Nanobody design against zymogen granule membrane protein 16-like

The target is zymogen granule membrane protein 16-like from Monodelphis domestica: MLALALLALLCVSAESVQPRESSYNGEYGGEGGEPFSHSGNQLDGPITAIRIRVNRYYIVGLQVRYGKEWSNYVGGSQGNLEEILLFPGESIIHVSGRYKYHVLQLVFVTDMGRYLLFGKATGTSFNAAPLYPNTVLRFLSGRSGSLINAIGFHWDAYPQ

The starting nanobody, numbered sequentially rather than by an antibody scheme, is: QVQLVESGGGSVQAGGSLRLSCAASGQGADIAIWGWFRQAPGKEREGVAALNTGNGKTYYADSVKGRFTVSLDNAKNTVYLQMNSLKPEDTALYYCAAVPLASLLNKRLSRFAYWGQGTQVTVSA

Structure prediction before any mutation:
């Protein structure tokens, strides 16, 4: 009885000490706008497509497809909407960009070697990458209004 | 300007095989990534298979792993999709798509910039 209980406790303890796989970078941008998060959207699956609205100066808005389901659109309506399809199993492994009081540039880099560049190289630079190996971009969060005011990146294991 | 032309579509019974081809021609036809996408009526377009020409790595949707194989003939600038053990749910319009090499080398937007017109695959029960 006591030996079995100690063994069960050790097994539980060993399982609870699993390496962390989730990490976060951000928030990059200003304090304006209202918060948004795709934390719930990650339950629909991996990122499979990205829509970014850009105008001459700003990242205006965004929408992300998780599995087969699009998130709600966030941001403003002034600018050209660009859509990028990710290939199944293709994952974003790095994001760089620029900001001031708003997000000005986003560059997504995928494990297929693609650069998905939006906006212009002006403002304060940032680089976002996962803290743990073999983790990928799982969902976005940030702040939005008539533009994307700020953005943050959530990394975790590719969903099974 | 690069042109992608698919061929090899058609009708087949479940369990059958088809081989799709996609040839690239025109100025700037150096391709970094070849992709096969499909779209069934009323559904979103989805990726099926891809090949990175730089390292030869291949990618497959889970629904086609073990049944479909992507391959490249560099001499003919042609990518192939061998489709085996076909199922009715594989019925779709299949598109070839490409990421140009220049977009990766110049760190430009590396989207699937070139698309074929598609070839129909129909799998009957």
């Amino acid at each position: 009885m006591l030996a079995l209980a100690l063994l069960a406790l050790l097994c539980v303890s060993a399982e609870s000490v699993q390496p962390r796989e989730s990490s976060y970078n951000g928030e990059y941008g200003g304090e304006g706008g209202e918060p948004f998060s795709h934390s719930g959207n990650q339950l629909d699956g991996p990122i499979t497509a990205i829509r970014i609205r850009v105008n001459r100066y700003y990242i205006v808005g965004l929408q992300v497809r998780y599995g087969k389901e699009w998130s709600n659109y966030v941001g403003g309506s002034q600018g050209n909407l660009e859509e990028i399809l990710l290939f199944p199993g293709e994952s974003i492994i790095h994001v760089s960009g620029r900001y001031k009081y708003h997000v000005l540039q986003l560059v997504f880099v995928t494990d297929m070697g693609r650069y998905l560049l939006f906006g212009k190289a002006t403002g304060t630079s940032f680089n976002a990458a996962p803290l743990y190996p073999n983790t990928v971009l799982r969902f976005l969060s940030g702040r939005s209004g008539s533009l994307i005011n700020a953005i943050g990146f959530h990394w975790d294991a590719y969903p099974q | 300007q690069v042109q992608l032309v698919e061929s090899g579509g058609g009708s087949v019974q479940a369990g059958g095989s088809l081989r799709l081809s996609c040839a690239a021609s025109g100025q700037g036809a150096d391709i970094a990534i070849w992709g096969w996408f499909r779209q069934a009526p009323g559904k979103e377009r989805e990726g099926v298979a891809a090949l990175n020409t730089g390292n030869g790595k291949t990618y497959y949707a889970d629904s086609v792993k073990g049944r479909f194989t992507v391959s490249l003939d560099n001499a003919k600038n042609t990518v192939y999709l061998q489709m085996n053990s076909l199922k009715p749910e594989d019925t779709a319009l299949y598109y070839c798509a490409a990421v140009p090499l220049a977009s990766l080398l110049n760190k430009r937007l590396s989207r699937f910039a070139y698309w074929g017109q598609g070839t129909q695959v129909t799998v009957s029960a």

All structures and binding changes described here are computed predictions that no experiment has checked.

1. In the binder's CDR1, I33 rests against the target's M112 and R114. What does the swap I33->E do? It is predicted to impair binding, and the starting design remains the parent. The model cannot place this variant reliably. Glutamate could in principle pair with R114, but it probably suits the nonpolar M112 poorly.

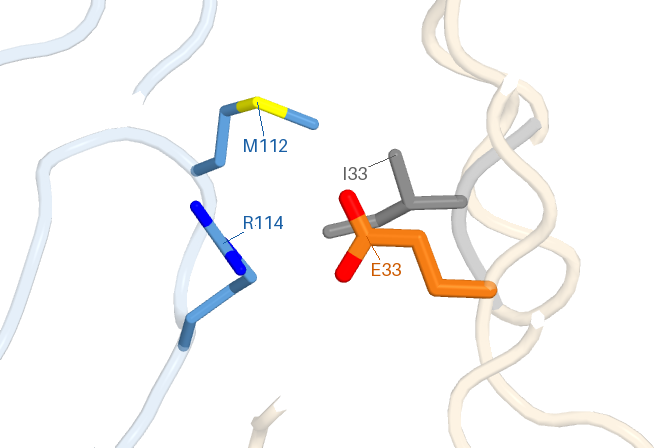
I33->E near target M112 and R114, with the old side chain in gray, the new one in orange and target residues in blue. These views use one predicted model apiece and draw its polar contacts as dashes; the text counts only contacts that most of the models share.

2. In CDR3, L104 grazes target G113, while R111 forms a salt bridge with target E82 and contacts I84. How does L104->I + R111->K fare? The pair is computed to be favorable and becomes the parent. I104 now lies against target R114, and K111 keeps both of arginine's partners. Either swap could have refined the fit, and this variant cannot separate them.

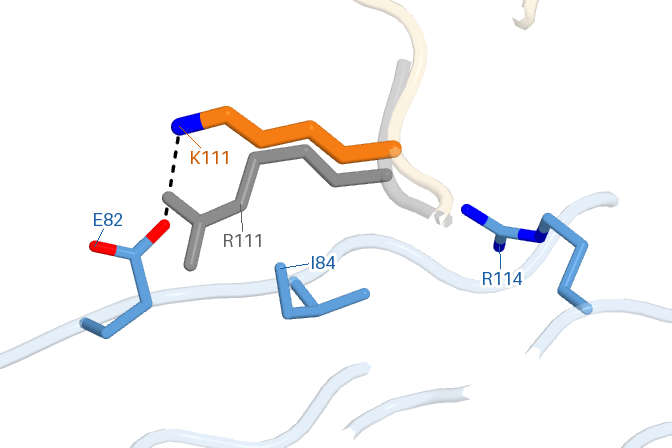
R111->K with target E82, I84 and R114.

3. Binder I33 touches target M112 and R114, and A50 in CDR2 meets target F87. What follows from I33->V + A50->V? By the model, the variant is far less likely to bind, so it is dropped. No dependable pose emerges. Shortening residue 33 may leave a gap, or enlarging residue 50 may crowd F87.

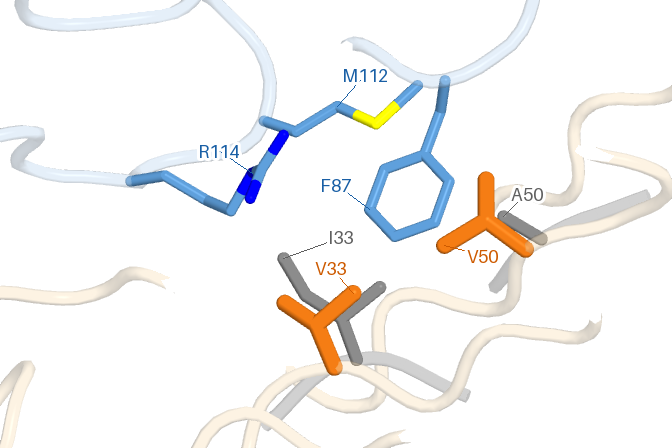
I33->V + A50->V beside target F87, M112 and R114.

4. R108 in CDR3 only brushes target Y115. Does R108->A matter? Predicted binding is about the same, and the parent keeps arginine. Alanine makes similarly faint contact with Y115, which suggests that the long, charged side chain contributes little here.

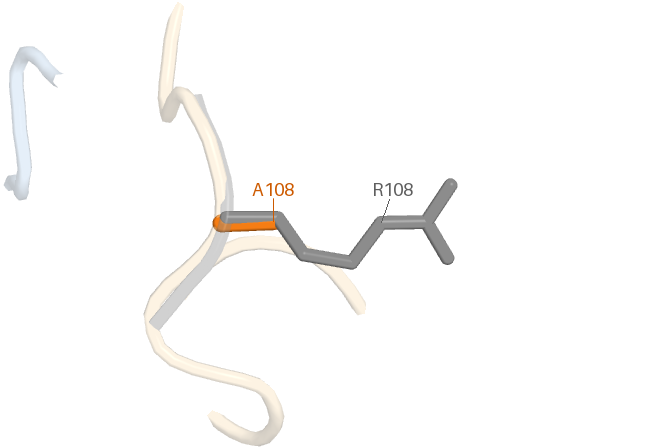
The binder at R108->A, with no target residue close enough to draw.

5. N52 in CDR2 hydrogen-bonds to the backbone of M112, in a target loop. What is the effect of N52->L? It is predicted to stabilize the complex greatly, and this variant becomes the parent. Leucine gives up the hydrogen bond and nestles against M112. Nonpolar contact with methionine is probably worth more here than a polar bond that must compete with water.

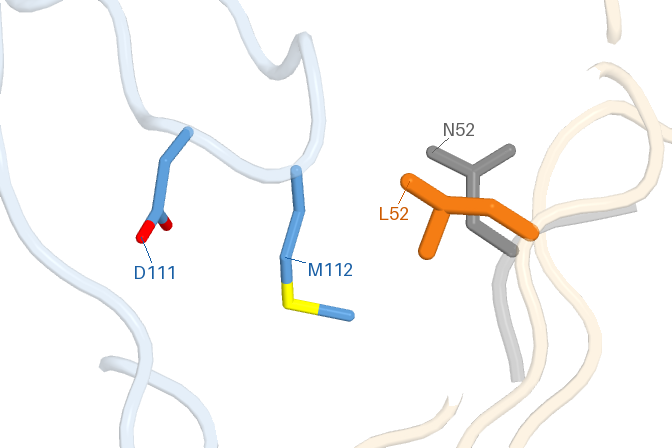
N52->L next to target D111 and M112.

6. Y59 in CDR2 contacts target F87, G89 and M112 and hydrogen-bonds to the D111 backbone. S110 in CDR3 lies against target R114 and hydrogen-bonds with it and the Y115 backbone. What happens with Y59->V + S110->Y? The pair is computed to be strongly unfavorable and is not kept. The model finds no trustworthy arrangement. Valine may be too short for its site, or tyrosine too large for serine's.

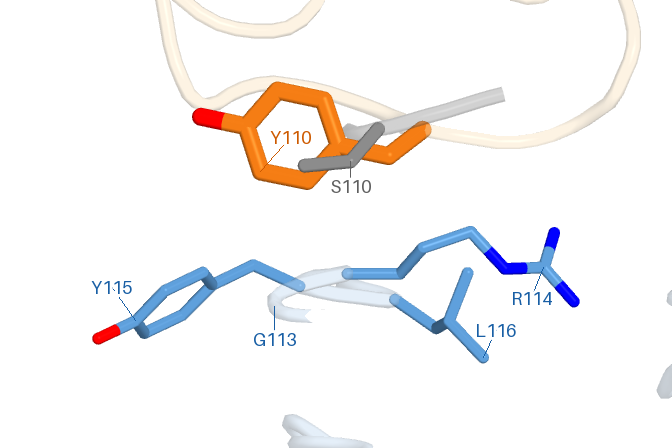
S110->Y alongside target G113, R114, Y115 and L116.

7. Binder L52 sits against target M112. How does L52->F compare? It is predicted to impair binding severely, so leucine stays. The pose is too uncertain to assign new contacts. Both side chains are hydrophobic, so shape is the likelier problem: a broad, rigid ring may not fit where leucine does.

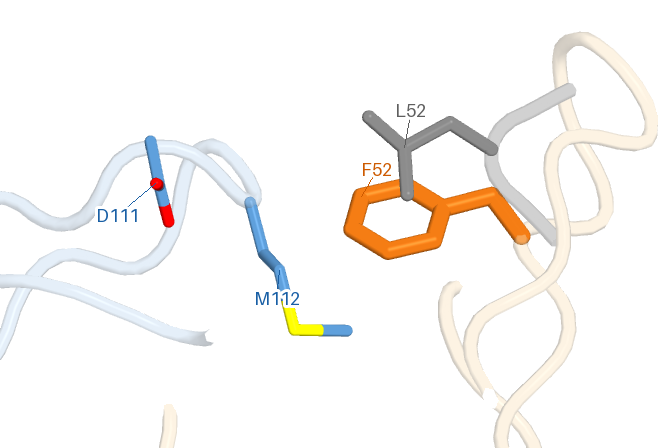
L52->F next to target D111 and M112.

8. In CDR3, K107 leans on target Y115 and L109 on target L116. What comes of K107->R + L109->G? The swaps are predicted to destabilize the complex greatly, and the parent stands. R107 still meets Y115, whereas G109 loses L116 and only skims Y115. Lost hydrophobic contact and a floppier loop make glycine the plausible cause, though neither swap is tested alone.

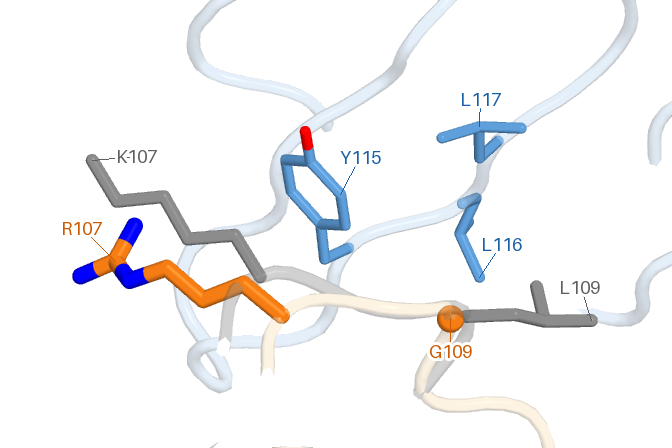
K107->R + L109->G with target Y115, L116 and L117.

9. Binder I33 contacts both M112 and R114 on the target. What does its isomer do in I33->L? The swap is computed to be highly unfavorable and is discarded. L33 keeps R114 but loses M112. Binder L52 also parts from M112, and binder Y59 from target F87 and G89. Isoleucine's particular shape seems to support this whole cluster.

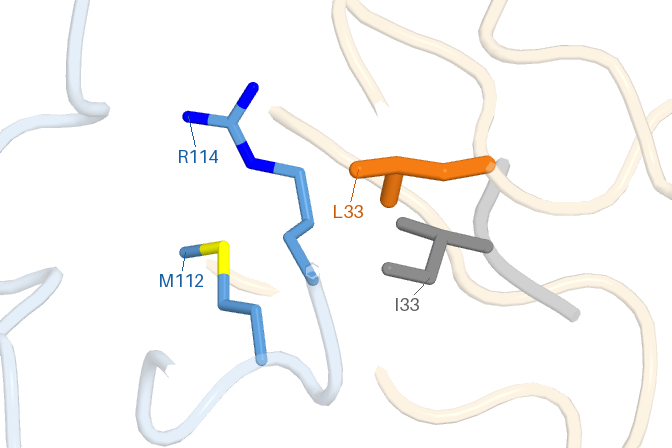
I33->L near target M112 and R114.

10. Binder Y59 touches target F87, G89 and M112 and hydrogen-bonds to the D111 backbone. Where does Y59->L leave the design? It is less likely to bind, by the model, so tyrosine is retained. Leucine still reaches F87 and M112 but loses G89 and the hydrogen bond. Tyrosine's length and hydroxyl probably add something that hydrophobicity alone cannot.

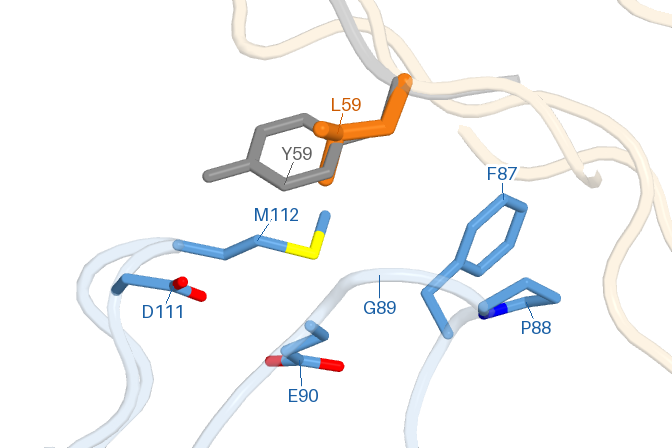
Y59->L among target F87, P88, G89, E90, D111 and M112.

11. Binder S110 lies against target R114 and hydrogen-bonds with it and the Y115 backbone. What does S110->Y do by itself? It is predicted to impair binding sharply, and serine stays. No reliable pose is found, probably because a large ring cannot fit where the two backbones run so close. This swap alone could account for the outcome of variant 6.

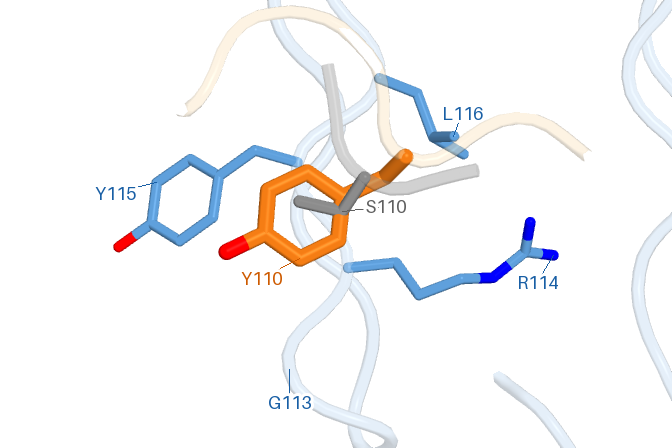
S110->Y with target G113, R114, Y115 and L116.

12. Binder R108 makes only glancing contact with target Y115. How does R108->P turn out? It is computed to be strongly favorable and gives the new parent. Proline hardly touches Y115 either, but the pose shifts. Binder I33, F37 and E44 gain contact with target F87, L85 and W70, respectively, while binder Y59 loses target F87 and D111, and binder A61 loses target P88. Since alanine here changed little, proline probably acts by restricting the CDR3 backbone.

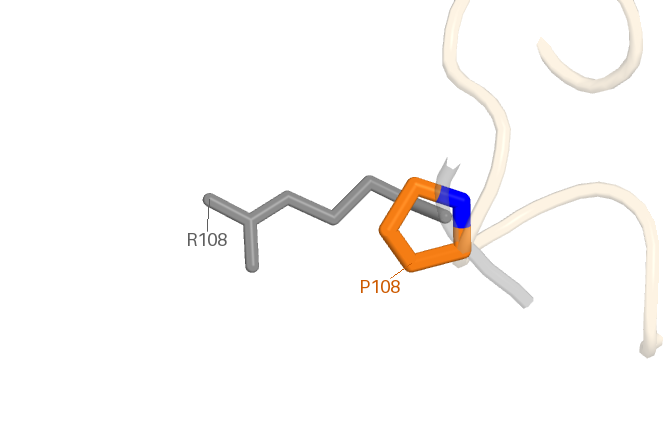
The binder at R108->P, with no target residue close enough to draw.

13. W34 in CDR1 is only just in reach of target F87. What is the result of W34->Y? The swap is computed to be roughly neutral and is not carried forward. Tyrosine touches F87 just as lightly, so the interface appears indifferent to which of these rings is present.

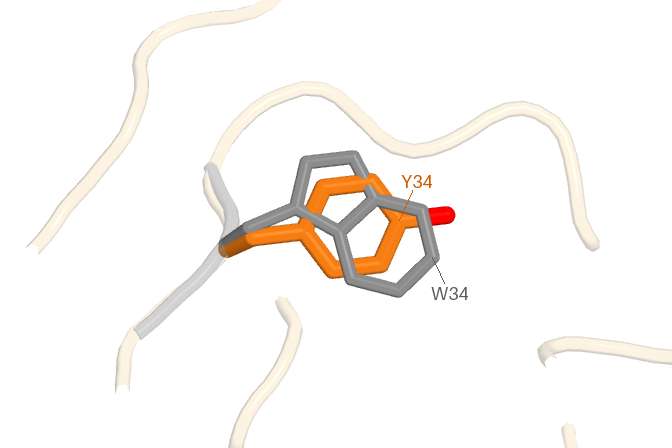
The binder at W34->Y, with no target residue near enough to show.

14. I104 in CDR3 skims target M112, G113 and R114. What does I104->W bring? By the model, the variant is about as likely to bind as the parent, which is kept. Tryptophan hydrogen-bonds to the M112 backbone and rests on G113. The contacts do not explain why these additions yield no predicted gain.

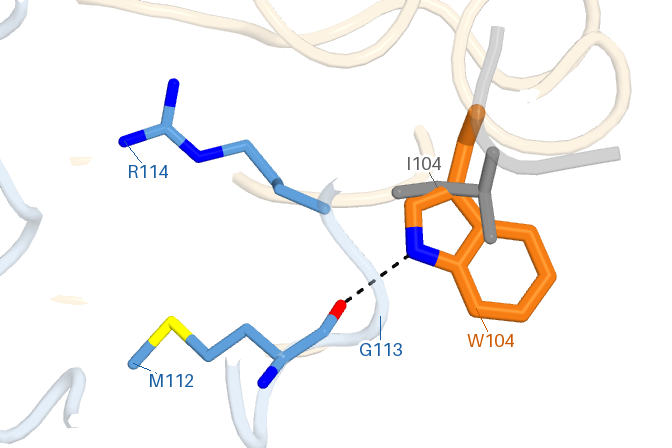
I104->W beside target M112, G113 and R114.

15. Binder L52 contacts target M112. Binder K111 forms a salt bridge with target E82, lies against I84, L116 and F118, and makes hydrogen bonds with R114 and the L117 backbone. How does L52->R + K111->R fare? Predicted binding is essentially unchanged, and neither swap is adopted. R111 reproduces lysine's contacts, while R52 keeps M112 and adds a hydrogen bond to the target's D111 backbone. Arginine's flexible carbon stem may stand in for leucine.

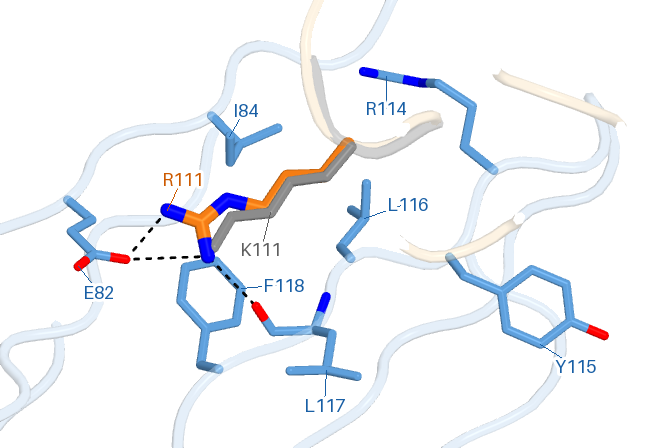
K111->R with target E82, I84, R114, Y115, L116, L117 and F118.

16. Binder I104 lightly touches target M112, G113 and R114. What about I104->T? It is predicted to neither stabilize nor destabilize the complex appreciably, so isoleucine remains. Threonine has no persistent target contact, and nearby CDR3 residues gain some contacts and lose others. With tryptophan also tolerated, this side chain seems to carry little of the interface.

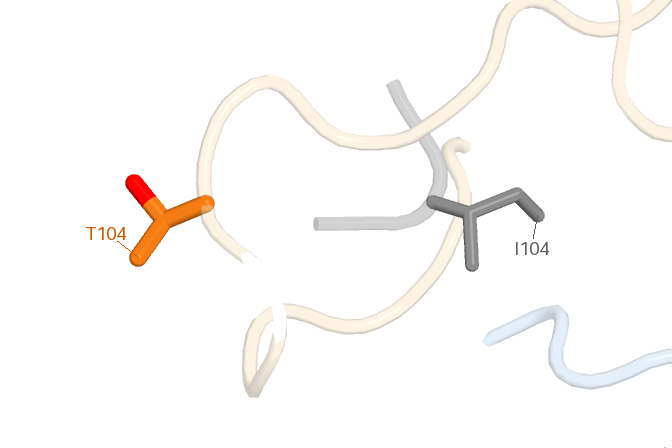
I104->T, with the old binder laid onto the new pose and no target residue close enough to draw.

17. Binder I104 grazes target M112, G113 and R114, while binder K111 pairs with target E82 and engages I84, R114, L116, L117 and F118. What happens when I104->L + K111->R restores the starting residues? The pair is predicted to destabilize the complex severely and is set aside. L104 stays at the margin, and R111 holds only E82 and I84. The losses point toward position 111, although this variant does not isolate it.

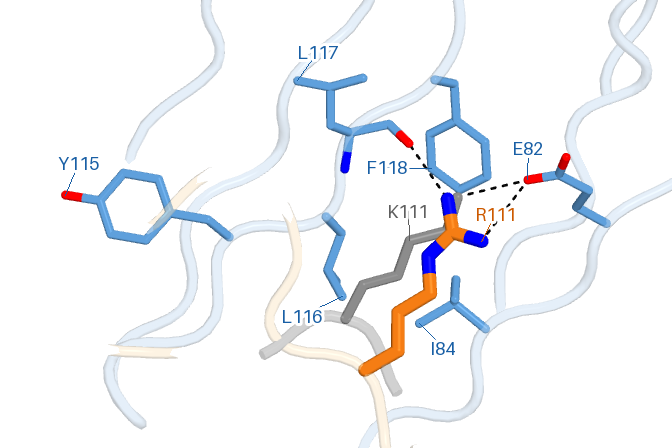
K111->R near target E82, I84, Y115, L116, L117 and F118.

18. Binder K111 has its salt bridge to target E82 and its contacts with I84, R114, L116, L117 and F118. What does K111->R do alone? It is computed to be highly unfavorable, and lysine stays. Arginine keeps the salt bridge but loses L116 and the hydrogen bond to R114, so its broader tip probably fits less well despite having the same charge. R52 may have compensated in variant 15, but that swap is never tested alone.

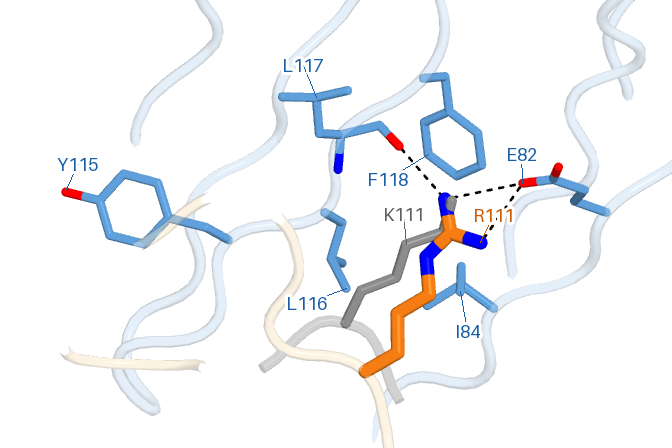
K111->R among target E82, I84, Y115, L116, L117 and F118.

The best design is variant 12, which carries N52->L + L104->I + R108->P + R111->K and is far more likely to bind than the starting nanobody, by the model: QVQLVESGGGSVQAGGSLRLSCAASGQGADIAIWGWFRQAPGKEREGVAALLTGNGKTYYADSVKGRFTVSLDNAKNTVYLQMNSLKPEDTALYYCAAVPLASILNKPLSKFAYWGQGTQVTVSA

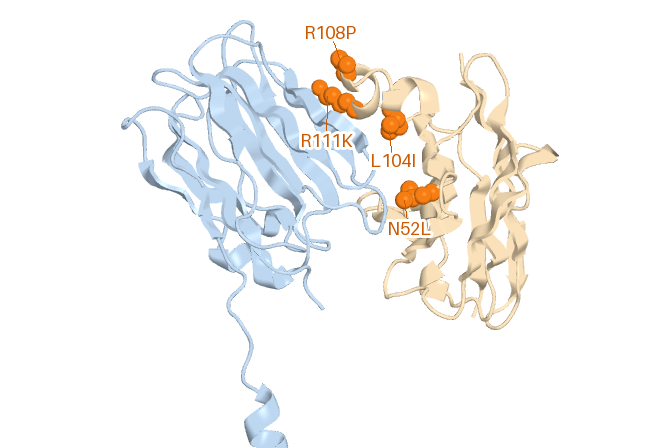
The whole final complex, with the target in pale blue, the binder in pale orange and side chains that differ from the start as orange spheres.

Against this target, the predictions favor a binder that covers the loop residues F87 and M112 with closely fitting, largely nonpolar side chains. That means isoleucine at binder position 33, leucine at 52 and tyrosine at 59. Binder A50, A97, V99 and A113 also meet target F87 in the confidently modelled final complex. From the framework, F37, R45 and W115 contact target L85, while E44 and E46 form salt bridges with target R51 and K68, respectively. None of these supporting positions is varied alone, so their preferences remain open.

Along the target's strands, the predictions favor a small serine at binder position 110 for hydrogen bonding to the target backbone, and lysine at 111 to pair with target E82 while lying against I84, L116 and F118. They also favor proline at binder position 108, probably for the shape it gives CDR3. Binder positions 34 and 104 tolerate the single swaps tried.

The model argues against glutamate or leucine at binder position 33, phenylalanine at 52, leucine at 59, tyrosine at 110 and a lone change to arginine at 111. It also disfavors the pairs I33->V + A50->V and K107->R + L109->G. At the central positions, matching charge or hydrophobicity is not enough to preserve predicted binding, and the shape of the side chain appears to matter as well.